Engineer: A phenylalanine on a helix of pyruvate synthase marks this site, with several side chains of an 80-residue minibinder gathered against it.

Target: MYEIRIHSRGGQGGVTAAKLLALAAFRDGKHATACPFYGAERRGAPVVSFVRIDDEPIKVYSQIHEPDLVIVLDTSIMDVVDVLDGLKADGTVLLNSAHPVAGCNGTCRHVDLTGIALAQNLVIAGSPILNTPVLGALAKMGVVTLPSAEQAIREMFSDERNVKAARAAYEELKI

Starting binder: GEEEREEALREFAKEYGLDPELLVEFIRVFFEEENILQFSEKHLALMKELKKIAKEMGLEYGNEIEYYFREFLRFMRERQ

Predicted structure:
Amino acid sequence: MYEIRIHSRGGQGGVTAAKLLALAAFRDGKHATACPFYGAERRGAPVVSFVRIDDEPIKVYSQIHEPDLVIVLDTSIMDVVDVLDGLKADGTVLLNSAHPVAGCNGTCRHVDLTGIALAQNLVIAGSPILNTPVLGALAKMGVVTLPSAEQAIREMFSDERNVKAARAAYEELKI
Amino acid sequence: GEEEREEALREFAKEYGLDPELLVEFIRVFFEEENILQFSEKHLALMKELKKIAKEMGLEYGNEIEYYFREFLRFMRERQ
């Protein structure tokens, strides 16, 4: 069982990223669940989404308290939420950031998903689309395969800029 | 109401040769809060058919499938 917690702000596409990741994992021949958590939905408020991936059918649906991977789509959340809470000792972190972030314990990766989305003009209602480029970063990390990430994106979106953004994130993320 | 929306979805499914209960279940799971989403081959086949139907109706497929379904259901209600 591989357990993922996604931190985002309302309207940043964290819920859609969870759905895309689950679909990509399914296309890889895995079992996957996405549990979007809407809470008291307000644009701009911190929100959490959960993804589970396994070779076996998944029968656990509770919140993820000890994730293997934490994804932070907006690093300003780190000022008000302990995004590392419960992260496993060998767990990893993926940050939407052009630069390393101080205080990240364990293996922290960063990539400028915002810059990638803006370069592709992937903007809805004034906000850059982060849910598709993040799939490319996750493919680079080996969470899903790149072909399956691209297939999942095409199954949920018609605009090819989404696939281009995922490929850019895949190439830009340093391991 | 929700029951009236679900009946409209069943009627739509029957008209277009889709499984009515699968469509209702998929829309509920995909768009409602606190629902766990687990994809199946039936869901993917349904998504593929819905994309073809939308193109035949002249509906633009947006950046998110959620927007597509909202526009599609709105269009279907206006036909009645």
């Amino acid at each position: 069982m591989y357990e993922i917690r996604i931190h985002s702000r309302g309207g940043q596409g964290g819920v859609t990223a969870a759905k895309l990741l689950a679909l990509a994992a399914f296309r890889d021949g895995k079992h996957a669940t996405a549990c979007p958590f809407y809470g008291a939905e307000r644009r701009g408020a911190p929100v959490v989404s959960f993804v589970r991936i396994d070779d076996e059918p998944i029968k656990v649906y509770s919140q993820i308290h000890e994730p293997d991977l934490v994804i932070v789509l907006d690093t300003s959340i780190m000022d008000v939420v302990d995004v590392l809470d419960g992260l496993k000792a060998d767990g990893t972190v993926l940050l939407n950031s052009a630069h390393p972030v101080a205080g990240c314990n364990g293996t922290c990766r960063h990539v400028d998903l915002t810059g990638i989305a803006l370069a592709q003009n992937l903007v809805i209602a004034g906000s850059p689309i982060l849910n598709t480029p993040v799939l490319g970063a996750l493919a680079k990390m080996g969470v899903v395969t790149l072909p399956s990430a691209e297939q999942a994106i095409r199954e949920m979106f018609s605009d090819e800029r989404n696939v281009k953004a995922a490929r850019a994130a895949y190439e830009e993320l340093k391991i | 109401g929700e029951e009236e929306r679900e009946e409209a979805l069943r009627e739509f499914a029957k008209e277009y040769g889709l499984d009515p209960e699968l469509l209702v279940e998929f829309i509920r799971v995909f768009f409602e809060e606190e629902n766990i989403l687990q994809f199946s081959e039936k869901h993917l086949a349904l998504m593929k058919e819905l994309k073809k139907i939308a193109k035949e109706m002249g509906l633009e497929y947006g950046n998110e499938i959620e927007y597509y379904f909202r526009e599609f259901l709105r269009f279907m209600r206006e036909r009645q």

What are we judging by?

Analyst: Every structure and outcome here is computed from predicted interfaces, and none is measured. That phenylalanine is the target's F26.

Engineer: Take I36M+L44Y. The binder's loop residue I36 touches target T33, C35 and Y61, while L44, in helix 3, meets target L23, F26 and R27.

Analyst: The pair is predicted to be harmful. No reliable pose emerges. Tyrosine may crowd the leucine's space, but either mutation could be responsible.

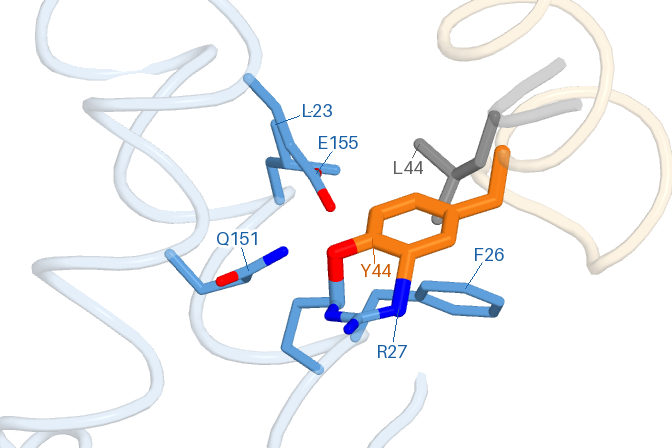
L44Y near target L23, F26 and R27, with the old side chain gray, the new one orange and target residues blue. The close-ups each come from a single predicted structure, whose polar contacts are dashed; the text counts only contacts that most of the models share.

Engineer: What about R74Y, in binder helix 4? The arginine has no consistent target contact.

Analyst: It is predicted to be harmless, with no real gain. The tyrosine finds no steady partner either, so the starting binder remains the working design.

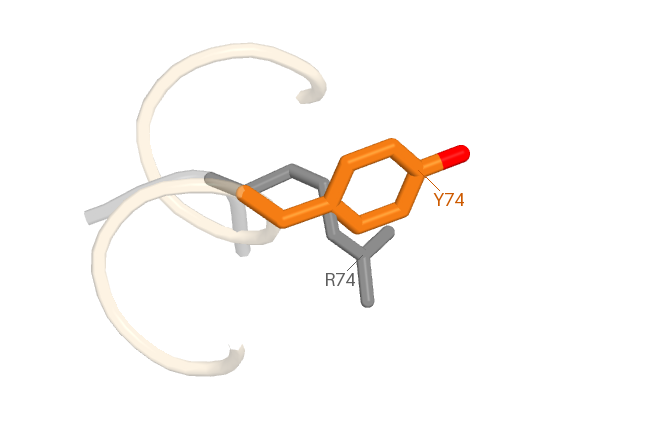
R74Y, with no target residue near enough to draw.

Engineer: And F30Y+Q38P? F30, in binder helix 2, touches target K19 and M156 and has a backbone hydrogen bond to K19. Loop residue Q38 rests on target T33.

Analyst: This variant is expected to be a weaker binder. Its placement is uncertain. Proline could distort the loop or the added hydroxyl could fit poorly, and the two effects cannot be separated.

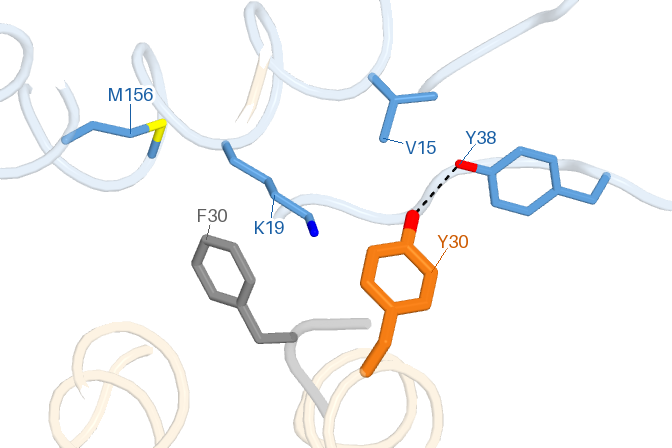
F30Y beside target V15, K19, Y38 and M156.

Engineer: In K51F+I65L, the binder's helix 3 lysine hydrogen-bonds to the backbone of target R154, and its helix 4 isoleucine contacts target M156.

Analyst: Together they are predicted to be harmful, leaving no dependable pose. Phenylalanine cannot supply that side-chain hydrogen bond, though the reshaped side chain at 65 may also matter.

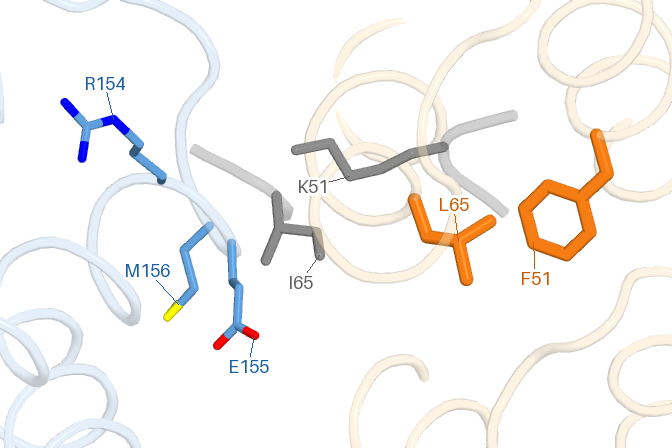
K51F+I65L laid onto the earlier pose, near target R154, E155 and M156.

Engineer: How about E33Y+F69Q? E33, in binder helix 2, touches target Y38 and sits near the like-charged target E41. F69, in helix 4, has no regular partner.

Analyst: We get what is expected to be a stronger binder, and it becomes the working design. The pose shifts, with Y33 against target K19 and Q69 still lacking a steady contact. Binder Q38 and F39 gain hydrogen bonds to the backbones of target I58 and A32. Relieving charge repulsion may help, but neither mutation is tested alone.

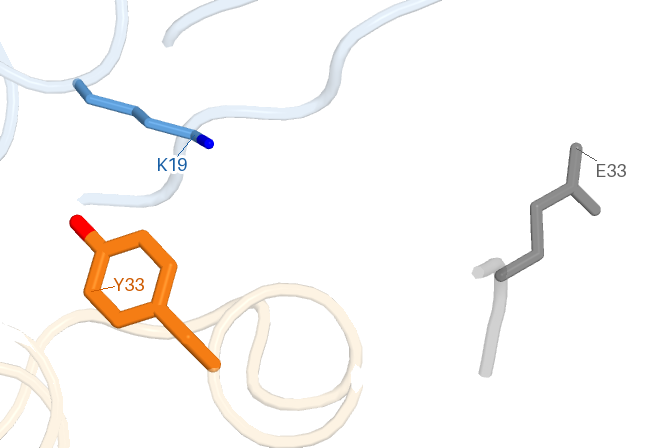
E33Y by target K19, with the old binder laid onto the new pose.

Engineer: What does R74Y do on this background? The arginine still has no lasting contact.

Analyst: Here it is predicted to be helpful, and it is kept. Y74 lies along target E41, R42 and R43, hydrogen-bonding to both arginines' backbones, while binder E71 gains a salt bridge to R43. The shifted pose probably brings this loop within the ring's reach, so a neutral mutation can merit a second look.

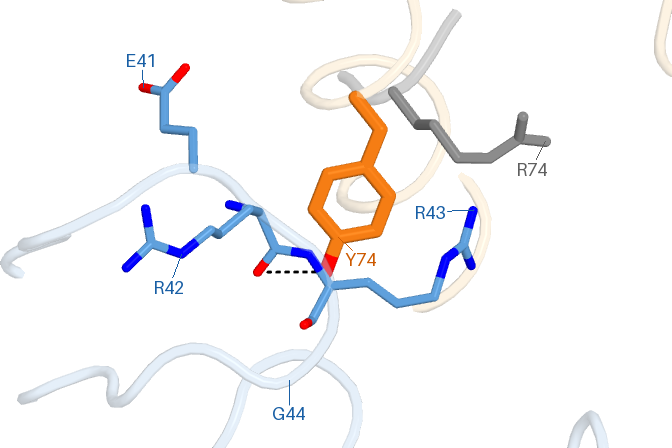
R74Y with target E41, R42, R43 and G44.

Engineer: Consider L37F. That binder loop leucine now leans on target Y61.

Analyst: A weaker binder is expected. The phenylalanine still touches Y61 and gains a backbone hydrogen bond with target A34, so the contacts don't explain the loss.

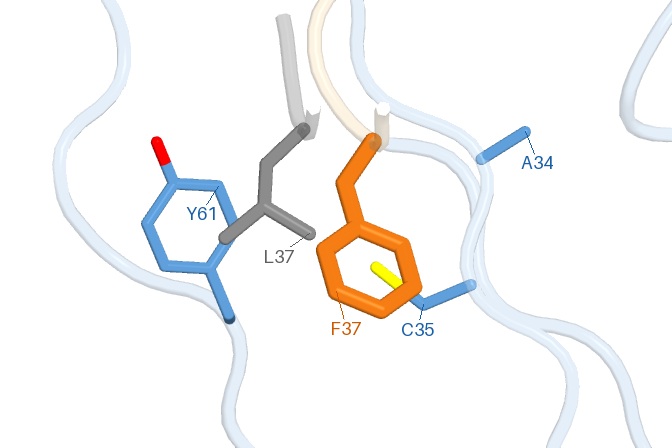
L37F near target A34, C35 and Y61.

Engineer: And F39H, in the same loop? F39 nestles against target A22, L23 and F26, and its backbone pairs with target A32.

Analyst: The mutation is predicted to be harmful. Histidine retains those contacts, although binder E41 loses its touch on target F26. A smaller, more polar ring probably suits this greasy patch less well.

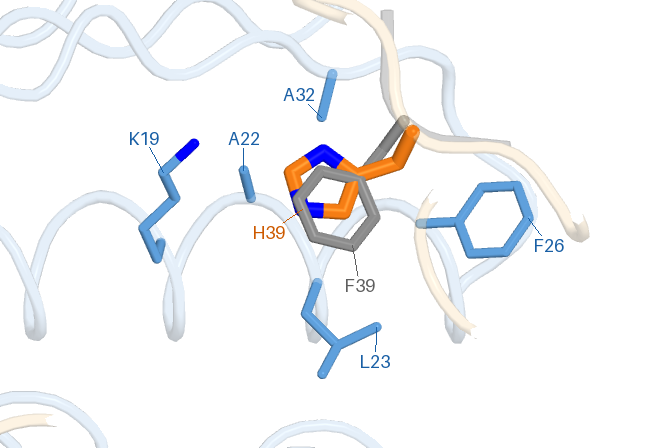
F39H among target K19, A22, L23, F26 and A32.

Engineer: F39M+E71F replaces that same ring, along with the binder's helix 4 glutamate that pairs with target R43.

Analyst: This one is expected to be a far weaker binder. There is no trustworthy pose. It gives up both a rigid aromatic and a salt bridge, and either loss could be costly.

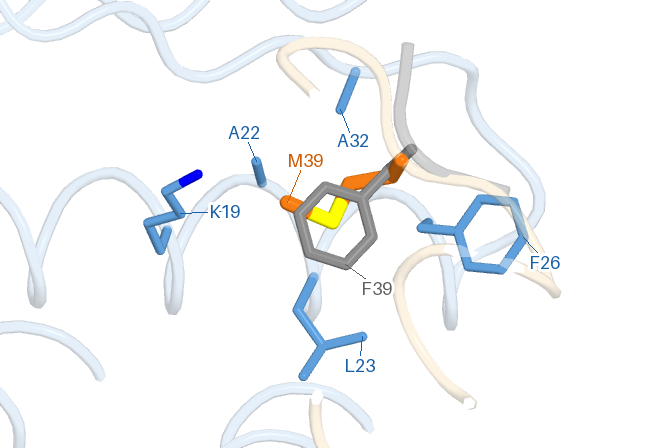
F39M beside target K19, A22, L23, F26 and A32.

Engineer: What of the binder's own Y61, a loop residue touching target M156? The mutation is Y61V.

Analyst: It is predicted to be very harmful, and the complex no longer settles convincingly. Valine may be too short to reach M156, or may support the loop poorly.

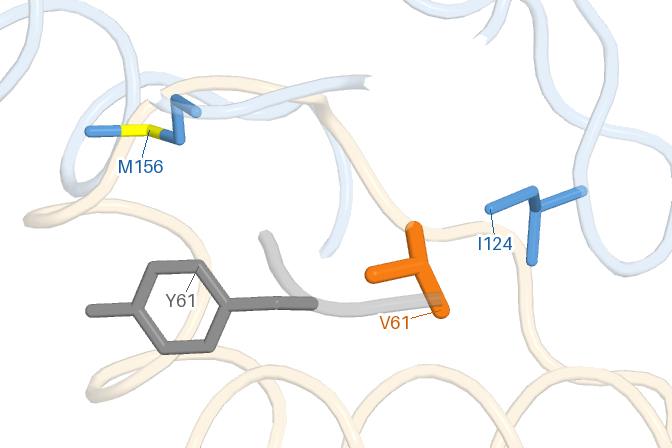
Y61V laid onto the earlier pose, near target I124 and M156.

Engineer: Then R70F, in binder helix 4. The arginine only grazes target G10, G11, Y38, A40, R42 and V47.

Analyst: The variant is expected to be a far stronger binder and takes over as the working design. F70 fits against target G10, G11, V15, F37, A40 and V47, a largely nonpolar pocket that likely prefers a ring to a charge. Binder E66 also gains hydrogen bonds to the backbone of target G14 and V15.

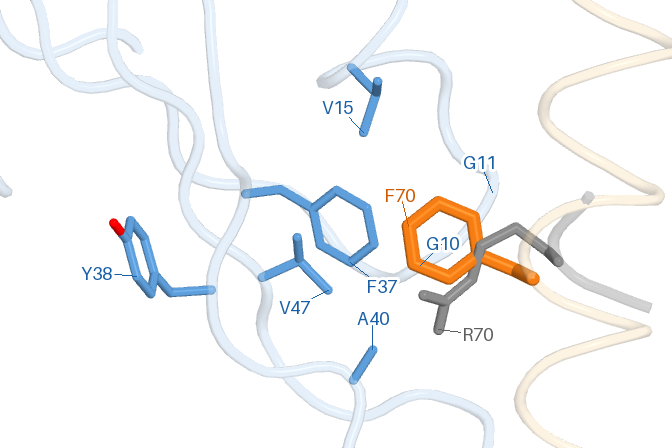
R70F with target G10, G11, V15, F37, Y38, A40 and V47.

Engineer: L37A+E60L changes two binder loop residues. L37 contacts target Y61, and E60 hydrogen-bonds to target S158.

Analyst: The combination is predicted to be severely harmful. No credible pose remains. Alanine shortens a hydrophobic contact and leucine removes a polar one, so the blame is unassigned.

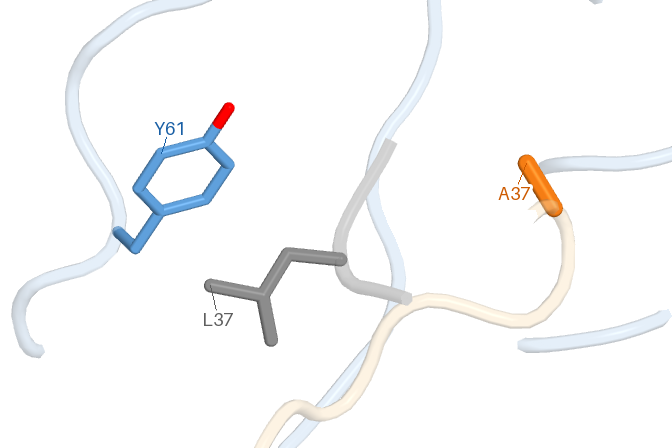
L37A laid onto the earlier pose, beside target Y61.

Engineer: How does Q38R fare? The binder's glutamine hydrogen-bonds to the backbone of target I58.

Analyst: It is expected to be a weaker binder. Arginine merely brushes target A32, T33, I58 and Y61. The hydrogen bond is gone, suggesting that the shorter, neutral amide fits better.

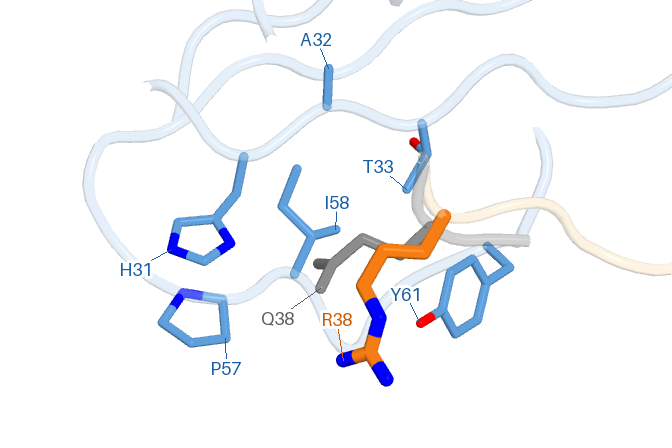
Q38R near target H31, A32, T33, P57, I58 and Y61.

Engineer: And F30M? By now the binder's F30 only skims target K19.

Analyst: That is predicted to be harmless, with no clear benefit, and it isn't carried forward. Methionine skims K19 too. Binder E34 and Q69 gain hydrogen bonds to target Y38, while binder F70 and L73 lose touch with target F37, changes that may offset each other.

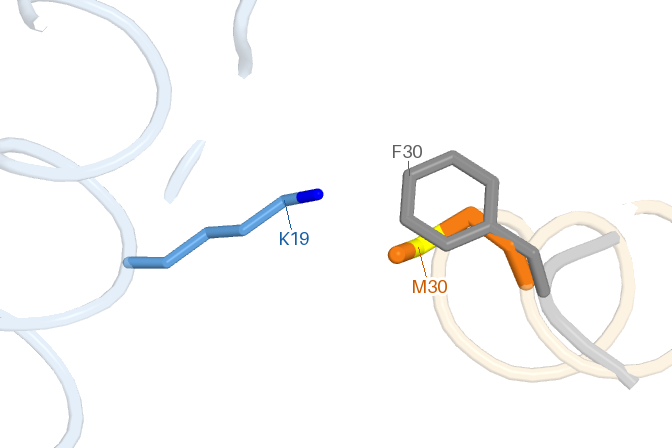
F30M beside target K19.

Engineer: Take E66S, in binder helix 4. The glutamate touches target G13 and V15, and hydrogen-bonds to the backbone from G13 through T16 and to T16's side chain.

Analyst: A much weaker binder is expected. Serine makes only glancing contact with G13 and T16. Backbone amides at the start of a helix make a natural nest for a carboxylate, and serine probably lacks the reach and charge to use it.

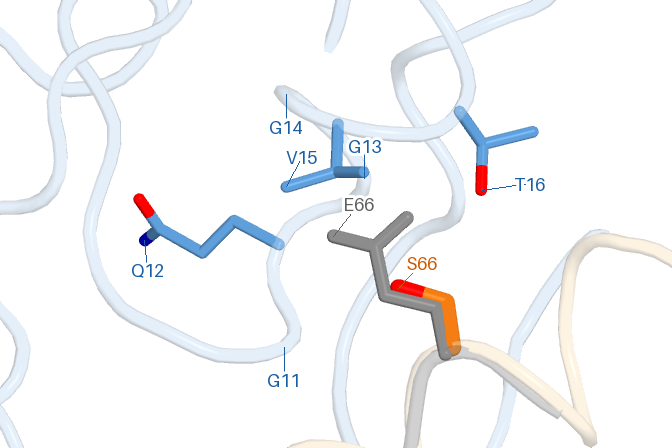
E66S near the target stretch from G11 to T16.

Engineer: What about G62P, at the start of binder helix 4? The glycine hardly meets target T16 and F157.

Analyst: Proline is predicted to be helpful and joins the working design. It sits against target T16, M156 and F157, although binder Y61 loses its M156 contact. The ring likely fills a gap, and proline is well suited to beginning a helix.

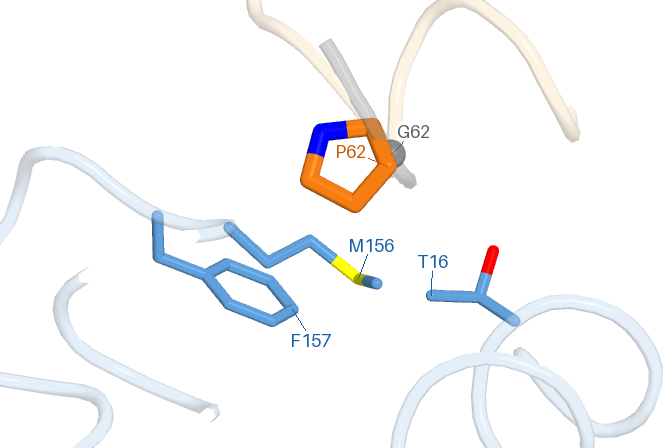
G62P with target T16, M156 and F157.

Engineer: And E66G? The binder's glutamate still hydrogen-bonds to target G14, V15 and T16.

Analyst: Glycine is predicted to be very harmful. It holds no steady contact, and binder F70 loses target V15 and V47. As with serine, the carboxylate's absence seems decisive, and glycine may also loosen the helix.

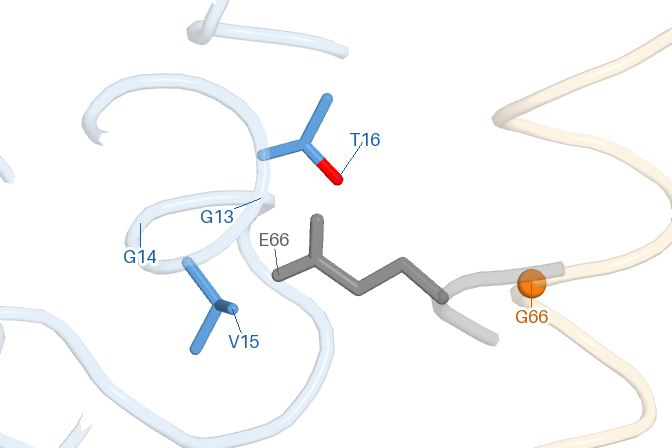
E66G near target G13, G14, V15 and T16.

Engineer: Which design comes out best overall?

Analyst: The one carrying E33Y+G62P+F69Q+R70F+R74Y. It is expected to be a far stronger binder than the start, and its modelled interface is confident.

Final sequence: GEEEREEALREFAKEYGLDPELLVEFIRVFFEYENILQFSEKHLALMKELKKIAKEMGLEYPNEIEYYQFEFLYFMRERQ

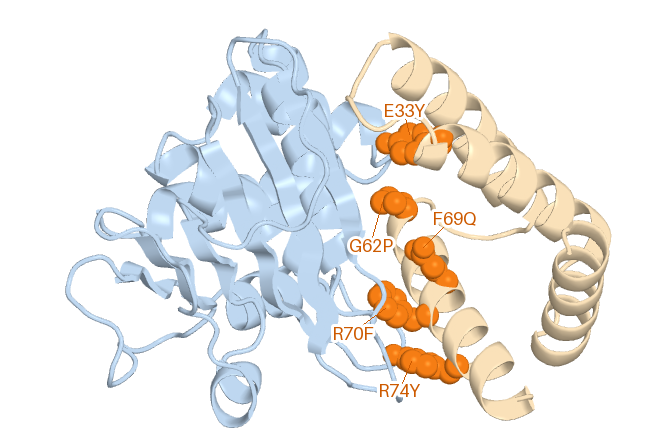
The final complex, with the target pale blue, the binder pale orange and side chains that differ from the start as orange spheres.

Engineer: So what does this target want from a binder?

Analyst: The predictions favor a helix 4 with glutamate at 66 for the backbone of target G14 to T16, and phenylalanine at 70 for the pocket around target V15, A40 and V47. Proline at 62 covers target M156 and F157, and tyrosine at 74 lies along target R42 and R43 in the shifted pose. That pose arrives with binder Y33 and Q69 together, which finally contact target K19 and Y38.

In the binder's loops, they favor leucine at 37, glutamine at 38, tyrosine at 61, and phenylalanine at 39 against target A22, L23 and F26. Binder E71 pairs with target R43, though its value is never isolated. They argue most strongly against shrinking binder E66 or Y61 or leaving arginine at 70, and also against phenylalanine at 37, arginine at 38 and histidine at 39.